Engineer: The target is glutaredoxin: MSSKPKVVVWSKTGCHFCGEIKSYLESQNQPYENIQVDGNDALRDVLETKYGIRYVPVVEIGGDNKYEALLNPDLEELGKVLESYNQAV

The starting binder is a nanobody: EVQLVESGGGLVKPGGSLRLSCAASGFTLSTANNAWFRQAPGKEREFVSAISWDGRTRYADSVKGRFTISRDNAKNSLYLQMNSLRAEDTAVYYCAAWEFLSYSGGTRRVRGYWGQGTLVTVSS

Here is the predicted structure of the unmutated complex.
Amino acid sequence: MSSKPKVVVWSKTGCHFCGEIKSYLESQNQPYENIQVDGNDALRDVLETKYGIRYVPVVEIGGDNKYEALLNPDLEELGKVLESYNQAV
Amino acid sequence: EVQLVESGGGLVKPGGSLRLSCAASGFTLSTANNAWFRQAPGKEREFVSAISWDGRTRYADSVKGRFTISRDNAKNSLYLQMNSLRAEDTAVYYCAAWEFLSYSGGTRRVRGYWGQGTLVTVSS
């Protein structure tokens, strides 16, 4: 019945904070999918269509039909949102 | 409860037309960015068209000139008029919306919604 939420991290090469987010998720045993936007205008166009921005990191958290996106979050905010999914179950 | 419900898919011959609809409930489409995406069997979900909260539209190059996105605010519905259909347009079409939430702690939060999809098959 209980399961961790689906997490997707949008990142790029040379983004130190993207690395910190991934390390944090790994430290919490939180599985995540990485989407690398390097040199891919189509992926950045998706970010712009969805969120009105083209920068990373972006962290998407939730299920297939409904999710929350955090645009350039700090680790404290990311942690609070993840904790809310554990409690919502 | 937010729901996005697509309809209007079906089987159509090459060169034909279909109009897809997406009825939204639980929030107002015109205050959000809205889009259509599609996913063909064995392929990744791809962008088709978008209409922003301020009414600006965007189209994938592969559909530009053939597809038209529109929004009816009175019906809280999103539409995709598809003309001059080709076999490569065969896919499940998804309605999507992105609702901007309050700005907190320097972090912008956005809530995203997807419909269940409607199948479009373009075949002789």
């Amino acid at each position: 019945m209980s399961s961790k939420p689906k997490v997707v991290v949008w990142s790029k090469t040379g983004c130190h904070f993207c690395g910190e987010i991934k390390s944090y998720l790994e430290s919490q045993n939180q599985p995540y999918e990485n989407i690398q936007v390097d040199g891919n205008d189509a992926l950045r166009d998706v970010l712009e269509t969805k969120y009105g921005i083209r920068y990373v990191p972006v962290v998407e958290i939730g299920g297939d039909n409904k999710y929350e996106a955090l645009l350039n979050p700090d680790l404290e905010e990311l942690g609070k949102v993840l904790e809310s999914y554990n409690q919502a179950v | 409860e937010v729901q996005l419900v697509e309809s209007g898919g079906g089987l159509v011959k090459p060169g034909g037309s279909l109009r897809l609809s997406c009825a939204a409930s639980g929030f107002t489409l015109s205050t959000a960015n809205n889009a259509w995406f599609r996913q063909a069997p064995g392929k990744e979900r791809e962008f088709v068209s978008a209409i922003s909260w301020d009414g600006r539209t965007r189209y994938a190059d592969s559909v530009k000139g053939r597809f038209t996105i529109s929004r009816d605010n009175a019906k809280n519905s999103l539409y995709l008029q598809m003309n001059s259909l080709r076999a490569e347009d065969t896919a499940v079409y998804y309605c999507a919306a992105w609702e901007f939430l309050s700005y907190s702690g320097g972090t912008r939060r956005v809530r995203g919604y997807w419909g269940q999809g409607t199948l479009v098959t373009v075949s002789s």

Analyst: Every structure and binding effect discussed here is a computational prediction, not a measurement.

Engineer: Numbering each chain sequentially, binder Arg58 in CDR2 forms a salt bridge with target Asp45 and a hydrogen bond to Thr49. Is p.Arg58Phe a gain, a loss or neutral for binding?

Analyst: A large predicted loss, so the starting design remains our reference. The mutant has no reliable bound pose. Phenylalanine offers neither a charge nor a hydrogen-bond donor, which probably makes it a poor partner for this polar patch.

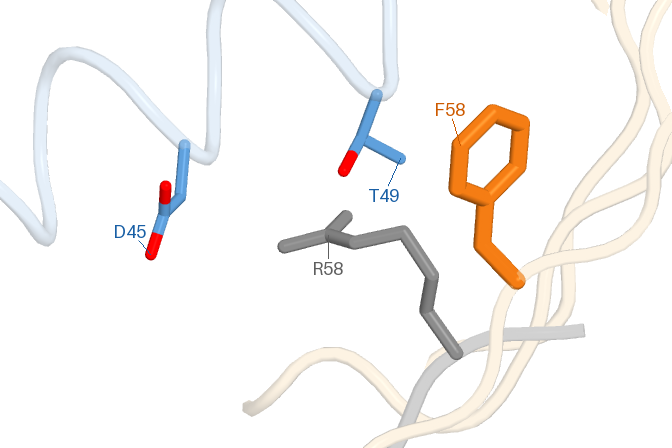
The change p.Arg58Phe beside target Asp45 and Thr49, with the old side chain gray, the new one orange and target residues blue. Dashes in these pictures mark polar contacts in a single prediction; a bond that most other predictions lack is treated as absent in the text.

Engineer: Binder Leu101 in CDR3 only grazes target Glu68. Would p.Leu101Lys make the binder better?

Analyst: Probably not; predicted binding looks unchanged, and the reference stays. The lysine makes no lasting target contact, so a nearby opposite charge doesn't guarantee a salt bridge.

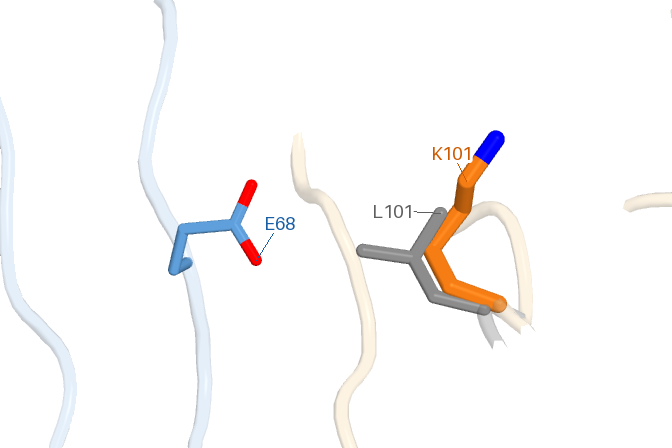
The change p.Leu101Lys near target Glu68.

Engineer: In CDR3, Trp98 rests against target Lys50 and hydrogen-bonds to Tyr67, while binder Phe100 leans on target Tyr51. Is p.Trp98Arg/p.Phe100Ile an improvement over the reference?

Analyst: No, it's predicted to be a big step backward, with no convincing pose. Two aromatic rings go and a positive charge arrives near target Lys50. Either could hurt, and this mutant can't separate them.

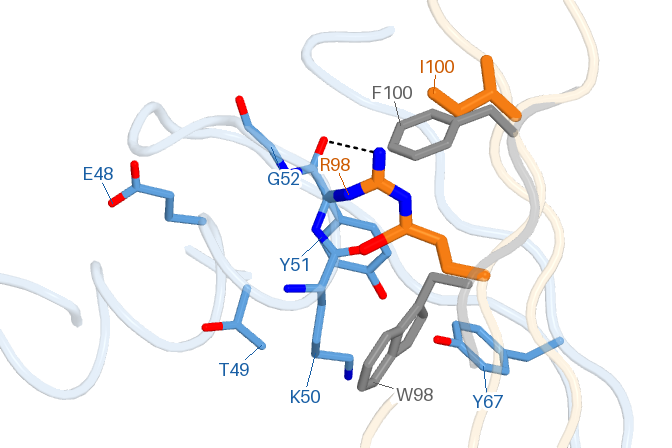
The changes p.Trp98Arg/p.Phe100Ile around target Lys50, Tyr51 and Tyr67.

Engineer: Does p.Phe100Lys alone, replacing the ring against target Tyr51, do anything to binding?

Analyst: Not really; it's computed as neutral and isn't kept. The lysine finds no stable partner, and binder Val110 loses its packing against target Leu71. The ring seems dispensable, which points toward p.Trp98Arg as the previous mutant's main problem.

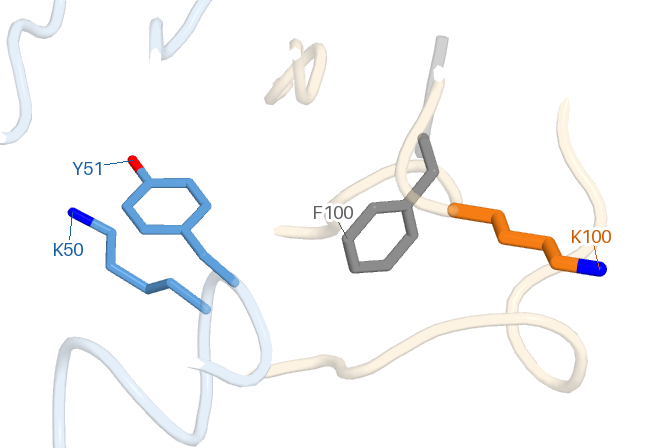
The change p.Phe100Lys beside target Lys50 and Tyr51.

Engineer: In CDR3, Arg108 packs against target Leu71 and shares a backbone hydrogen bond with it. Binder Gly112 bonds backbone to backbone with target Tyr67. Would p.Arg108Glu/p.Gly112Arg hurt binding?

Analyst: Yes, it's predicted to hurt, and the pose becomes uncertain. Those bonds suggest that CDR3 pairs with a target strand. A bulky replacement for glycine might disturb that pairing, though neither change is isolated.

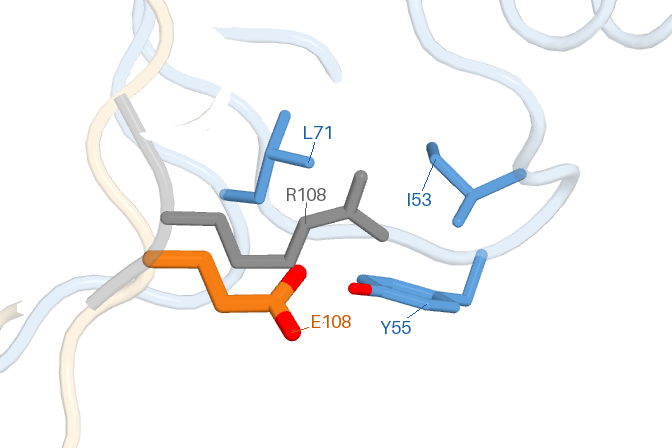
The change p.Arg108Glu near target Ile53, Tyr55 and Leu71.

Engineer: Thr107 in CDR3 nestles against target Leu70, Pro73 and Glu77. Does binding survive p.Trp98Val/p.Thr107Val, which also takes the tryptophan away from target Lys50 and Tyr67?

Analyst: No, it's predicted to weaken sharply, leaving no trustworthy pose. Valine lacks both tryptophan's reach and threonine's hydroxyl, so either site could be responsible.

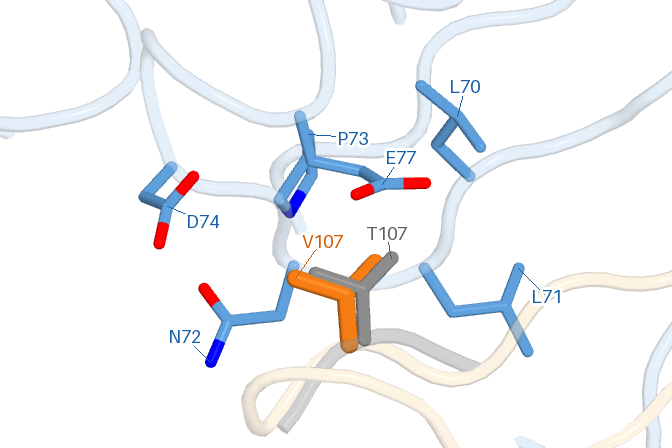
The change p.Thr107Val among target Leu70, Pro73, Asp74 and Glu77.

Engineer: How would you label p.Arg58His/p.Leu101Val: gain, loss or neutral? The arginine engages target Asp45 and Thr49, and the leucine brushes Glu68.

Analyst: A predicted loss, without a dependable pose. Position 58 is the likelier cause, since 101 tolerates lysine. Histidine is shorter than arginine and mostly uncharged, so it may serve that polar patch less well.

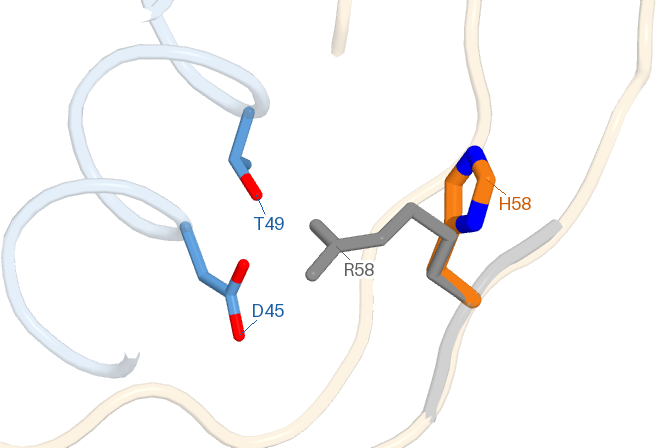
The change p.Arg58His near target Asp45 and Thr49, with the mutant laid onto the earlier design's pose.

Engineer: Thr57 in CDR2 has no consistent contact with the target. Would p.Thr57Ile make the binder better?

Analyst: Probably, yes. Predicted binding improves, and this mutant becomes the reference. Isoleucine makes no consistent contact either, so the contacts don't explain the gain.

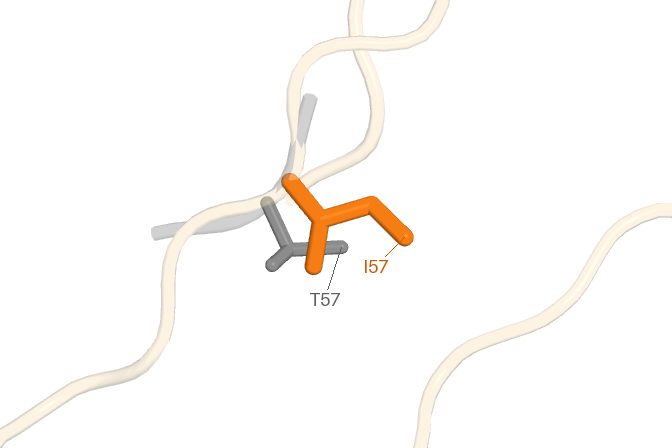
The change p.Thr57Ile, with no target residue close enough to draw.

Engineer: Is p.Ser102Gly/p.Arg108Glu an improvement over that reference? In CDR3, Ser102 has no regular target partner, while Arg108 has its packing and backbone bond with target Leu71.

Analyst: Yes, a predicted improvement, and both changes carry forward. Gly102 also lacks a partner, and Glu108 preserves both Leu71 contacts despite the reversed charge. Neither change can take sole credit, but the tolerance for glutamate suggests that p.Gly112Arg drives the earlier pair's loss.

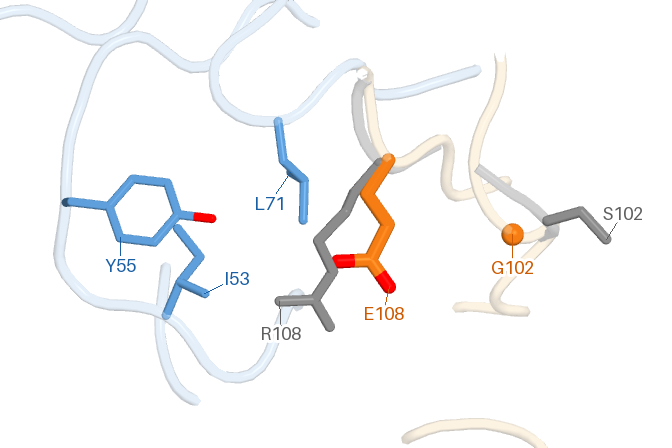
The changes p.Ser102Gly/p.Arg108Glu with target Ile53, Tyr55 and Leu71.

Engineer: Binder Trp98 now lies against target Lys50 and Tyr51 and bonds to Tyr67, while binder Glu108 holds target Leu71. Does p.Trp98Phe/p.Glu108Asp affect binding at all?

Analyst: Yes, it's predicted to weaken it. Phe98 retains only the Lys50 packing, plausibly because its ring is smaller and has no NH donor. Asp108 keeps the Leu71 contacts, but binder Ser104 loses a hydrogen bond to target Glu77. Both changes may contribute.

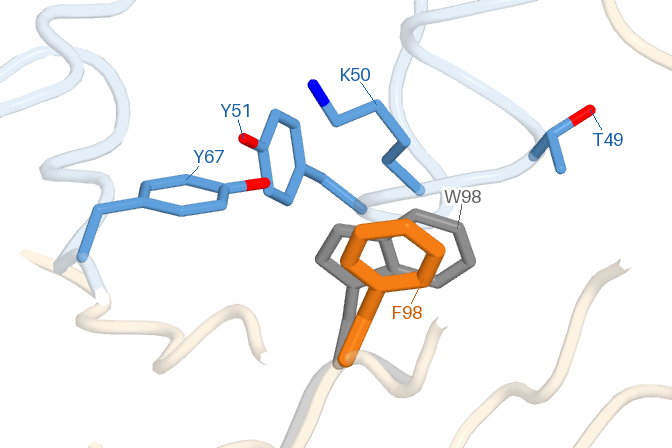
The change p.Trp98Phe beside target Thr49, Lys50, Tyr51 and Tyr67.

Engineer: Would p.Asp54Gly/p.Glu108Asp hurt how the binder sticks? Asp54 in CDR2 has no settled target contact, and Glu108 sits against target Leu71.

Analyst: Yes, it's predicted to hurt. Gly54 gains no contact and Asp108 still holds Leu71, but two hydrogen bonds disappear: binder Ser104 to target Glu77, and binder Thr107 to the backbone of target Asp74. Both Asp108 mutants lose the Ser104 bond, hinting that the shorter side chain unsettles the loop, though it never appears alone.

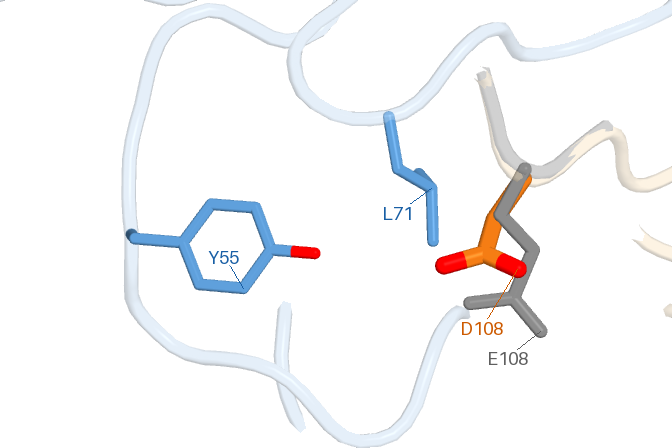
The change p.Glu108Asp near target Tyr55 and Leu71.

Engineer: Asn33 in CDR1 hydrogen-bonds to the backbone of target Lys50, which binder Trp98 also contacts along with Tyr51 and Tyr67. Does binding survive p.Asn33Tyr/p.Trp98Asp intact?

Analyst: No, modelled binding falls steeply, and no clear pose emerges. Tyrosine may crowd the target backbone, while aspartate probably can't replace the tryptophan's broad packing surface.

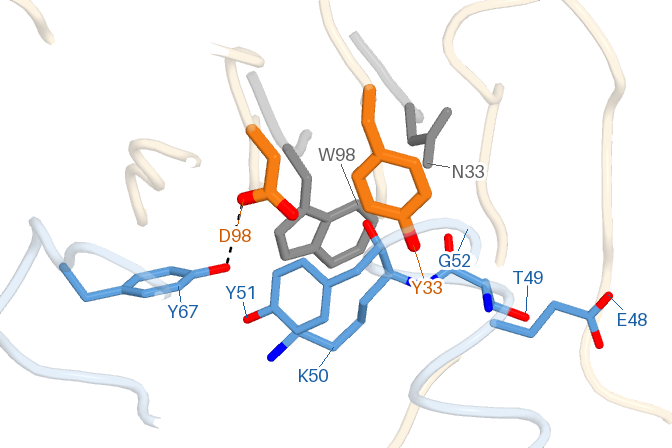
The changes p.Asn33Tyr/p.Trp98Asp around target Thr49, Lys50, Tyr51 and Tyr67.

Engineer: Binder Thr107 touches target Leu70, Pro73 and Glu77 and bonds to the Asp74 backbone. Is p.Thr107Ile a gain, a loss or neutral?

Analyst: A large computed loss. Isoleucine keeps Pro73 and Glu77 but gives up Leu70 and the Asp74 bond, and binder Ser104 loses its bond to Glu77. The site appears to favor a small side chain with a hydroxyl over extra hydrophobic bulk.

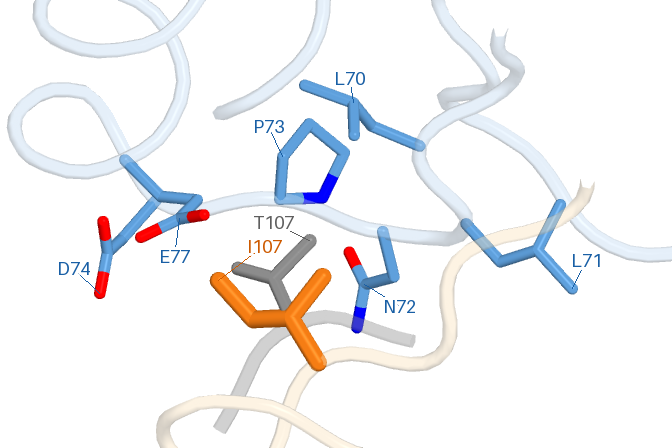
The change p.Thr107Ile among target Leu70, Pro73, Asp74 and Glu77.

Engineer: Ser104 in CDR3 both packs against and hydrogen-bonds to target Glu77. Would p.Ser104Gly make the binder better?

Analyst: Probably not; the prediction looks worse. Glycine only skims Glu77. The missing hydroxyl is the likely cost, and glycine may also loosen the loop.

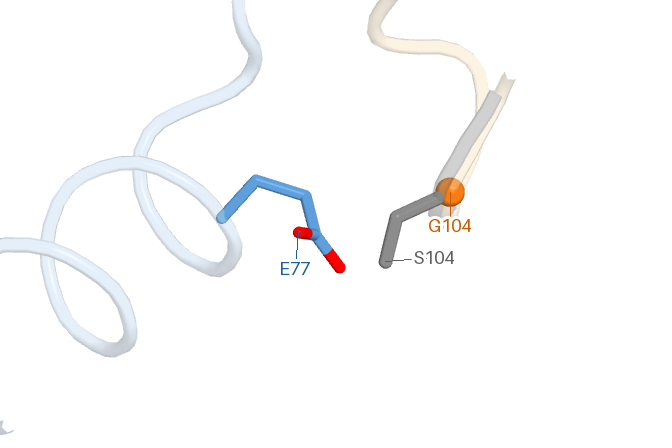
The change p.Ser104Gly beside target Glu77.

Engineer: Is p.Asn33Ser an improvement over the reference? It replaces the asparagine bonded to the backbone of target Lys50.

Analyst: No, it's a major predicted step backward. Serine hardly reaches target Thr49 and Lys50, and new packing between binder Arg58 and target Glu48 doesn't compensate. Polarity alone seems insufficient here, as serine is probably too short to make the bond.

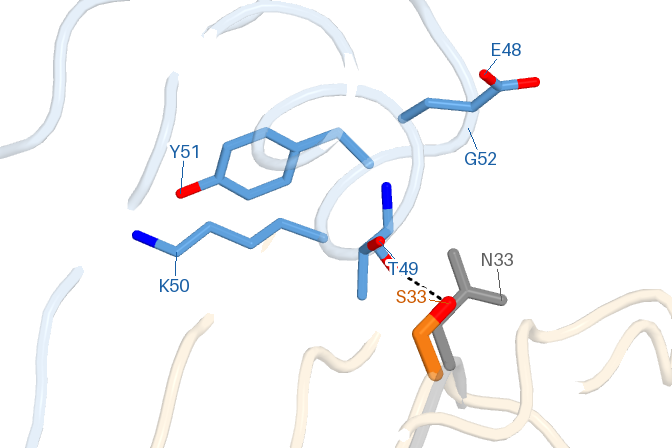
The change p.Asn33Ser near target Glu48, Thr49, Lys50 and Tyr51.

Engineer: In CDR3, Gly112 pairs with the backbone of target Tyr67, and Tyr113 rests on target Lys66. Does p.Gly112Glu/p.Tyr113Glu do anything to binding?

Analyst: Yes, it's expected to weaken it. Glu112 gains a salt bridge with target Lys50 and packs and hydrogen-bonds with Tyr67, but its backbone now pairs with Asn65, which binder Glu113 scarcely touches. Binder Phe47 loses its packing against target Thr49, Trp98 its bond to Tyr67, and Arg109 its salt bridge with Glu77. The new contacts seem to come at the price of a shifted interface.

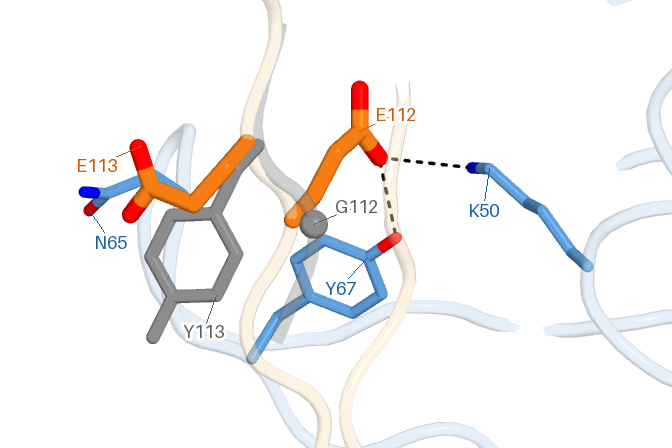
The changes p.Gly112Glu/p.Tyr113Glu near target Lys50, Asn65 and Tyr67, with the old binder laid onto the new pose.

Engineer: Would p.Trp98Asn alone hurt binding? The tryptophan's target partners are still Lys50, Tyr51 and Tyr67.

Analyst: Yes, it's predicted to hurt badly, and the binder can't be placed reliably. This single change shows that Trp98 matters in its own right. Asparagine can donate a hydrogen bond but probably lacks the size to span those residues.

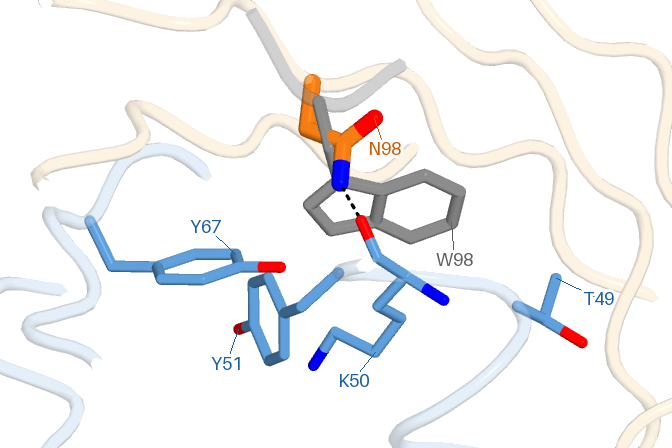
The change p.Trp98Asn beside target Thr49, Lys50, Tyr51 and Tyr67.

Engineer: Does binding survive p.Trp98Arg/p.Phe100Val intact? Both rings lie against target Tyr51, and the tryptophan also meets Lys50 and Tyr67.

Analyst: No, computed binding weakens greatly, with no credible pose. Since position 100 tolerates lysine in the starting design, losing the tryptophan is the likelier cause. Arginine has length, but not the indole's broad nonpolar face.

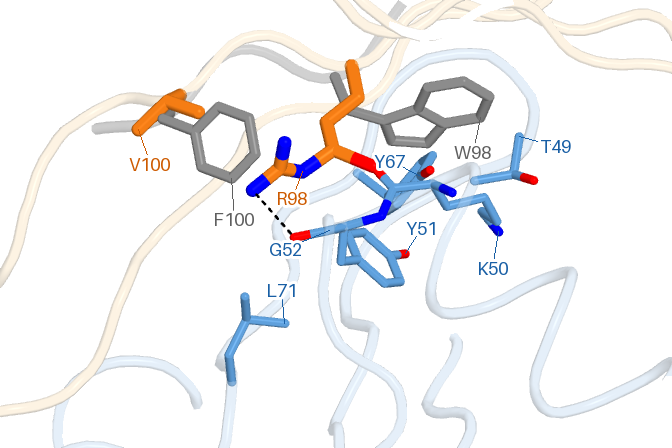
The changes p.Trp98Arg/p.Phe100Val around target Lys50, Tyr51, Tyr67 and Leu71.

Engineer: Trp53 in CDR2 has no persistent target contact. Arg111 in CDR3, initially salt-bridged to target Glu68, now only brushes Lys66, Tyr67 and Glu68. Is p.Trp53Leu/p.Arg111Phe a gain, a loss or neutral?

Analyst: A predicted gain, and both changes join the reference. Leu53 picks up no contact, while Phe111 packs against Glu68. A ring lying along that side chain may be worth more than a loosely engaged arginine, though position 53 could contribute indirectly.

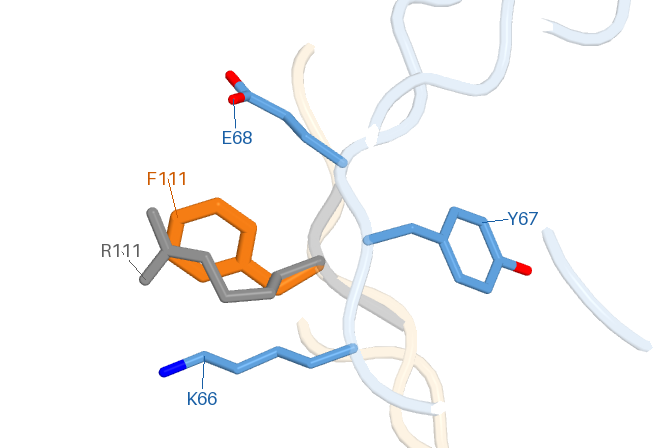
The change p.Arg111Phe beside target Lys66, Tyr67 and Glu68.

Engineer: Which design is best overall?

Analyst: The one carrying p.Trp53Leu/p.Thr57Ile/p.Ser102Gly/p.Arg108Glu/p.Arg111Phe: EVQLVESGGGLVKPGGSLRLSCAASGFTLSTANNAWFRQAPGKEREFVSAISLDGRIRYADSVKGRFTISRDNAKNSLYLQMNSLRAEDTAVYYCAAWEFLGYSGGTERVFGYWGQGTLVTVSS

It's predicted to bind far better than the starting design, with moderate confidence in the modelled interface.

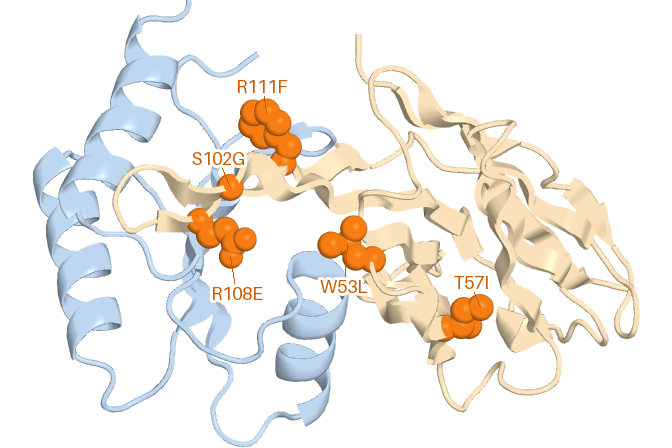
The whole final complex, with the target pale blue, the binder pale orange and side chains that differ from the start as orange spheres.

Engineer: What does this target want from a binder?

Analyst: The predictions favor a binder that runs alongside the target's strand, with backbone bonds from binder positions 108, 110, 112 and 114 to target Leu71, Ala69, Tyr67 and Asn65. Along that stretch, the best design has Arg109 bridging target Glu68 and Glu77, Val110 against target Tyr51 and Leu71, and Phe111 on Glu68.

Single changes give the strongest support to three binder side chains: the large aromatic Trp98 across target Lys50, Tyr51 and Tyr67, the Asn33 amide reaching the backbone of target Thr49 and Lys50, and the small, polar Thr107 by target Pro73 and Asp74. They also favor Ser104's hydroxyl for target Glu77, and arginine at 58, although that ends up bonded only to target Thr49.

The predictions argue against replacing those residues and, less certainly, against aspartate at 108 or a long charged side chain in place of Gly112. Positions 100 and 101 look more forgiving. The predicted gains all preserve the backbone pairing while changing residues that make little target contact or, at 108, keep the same contacts.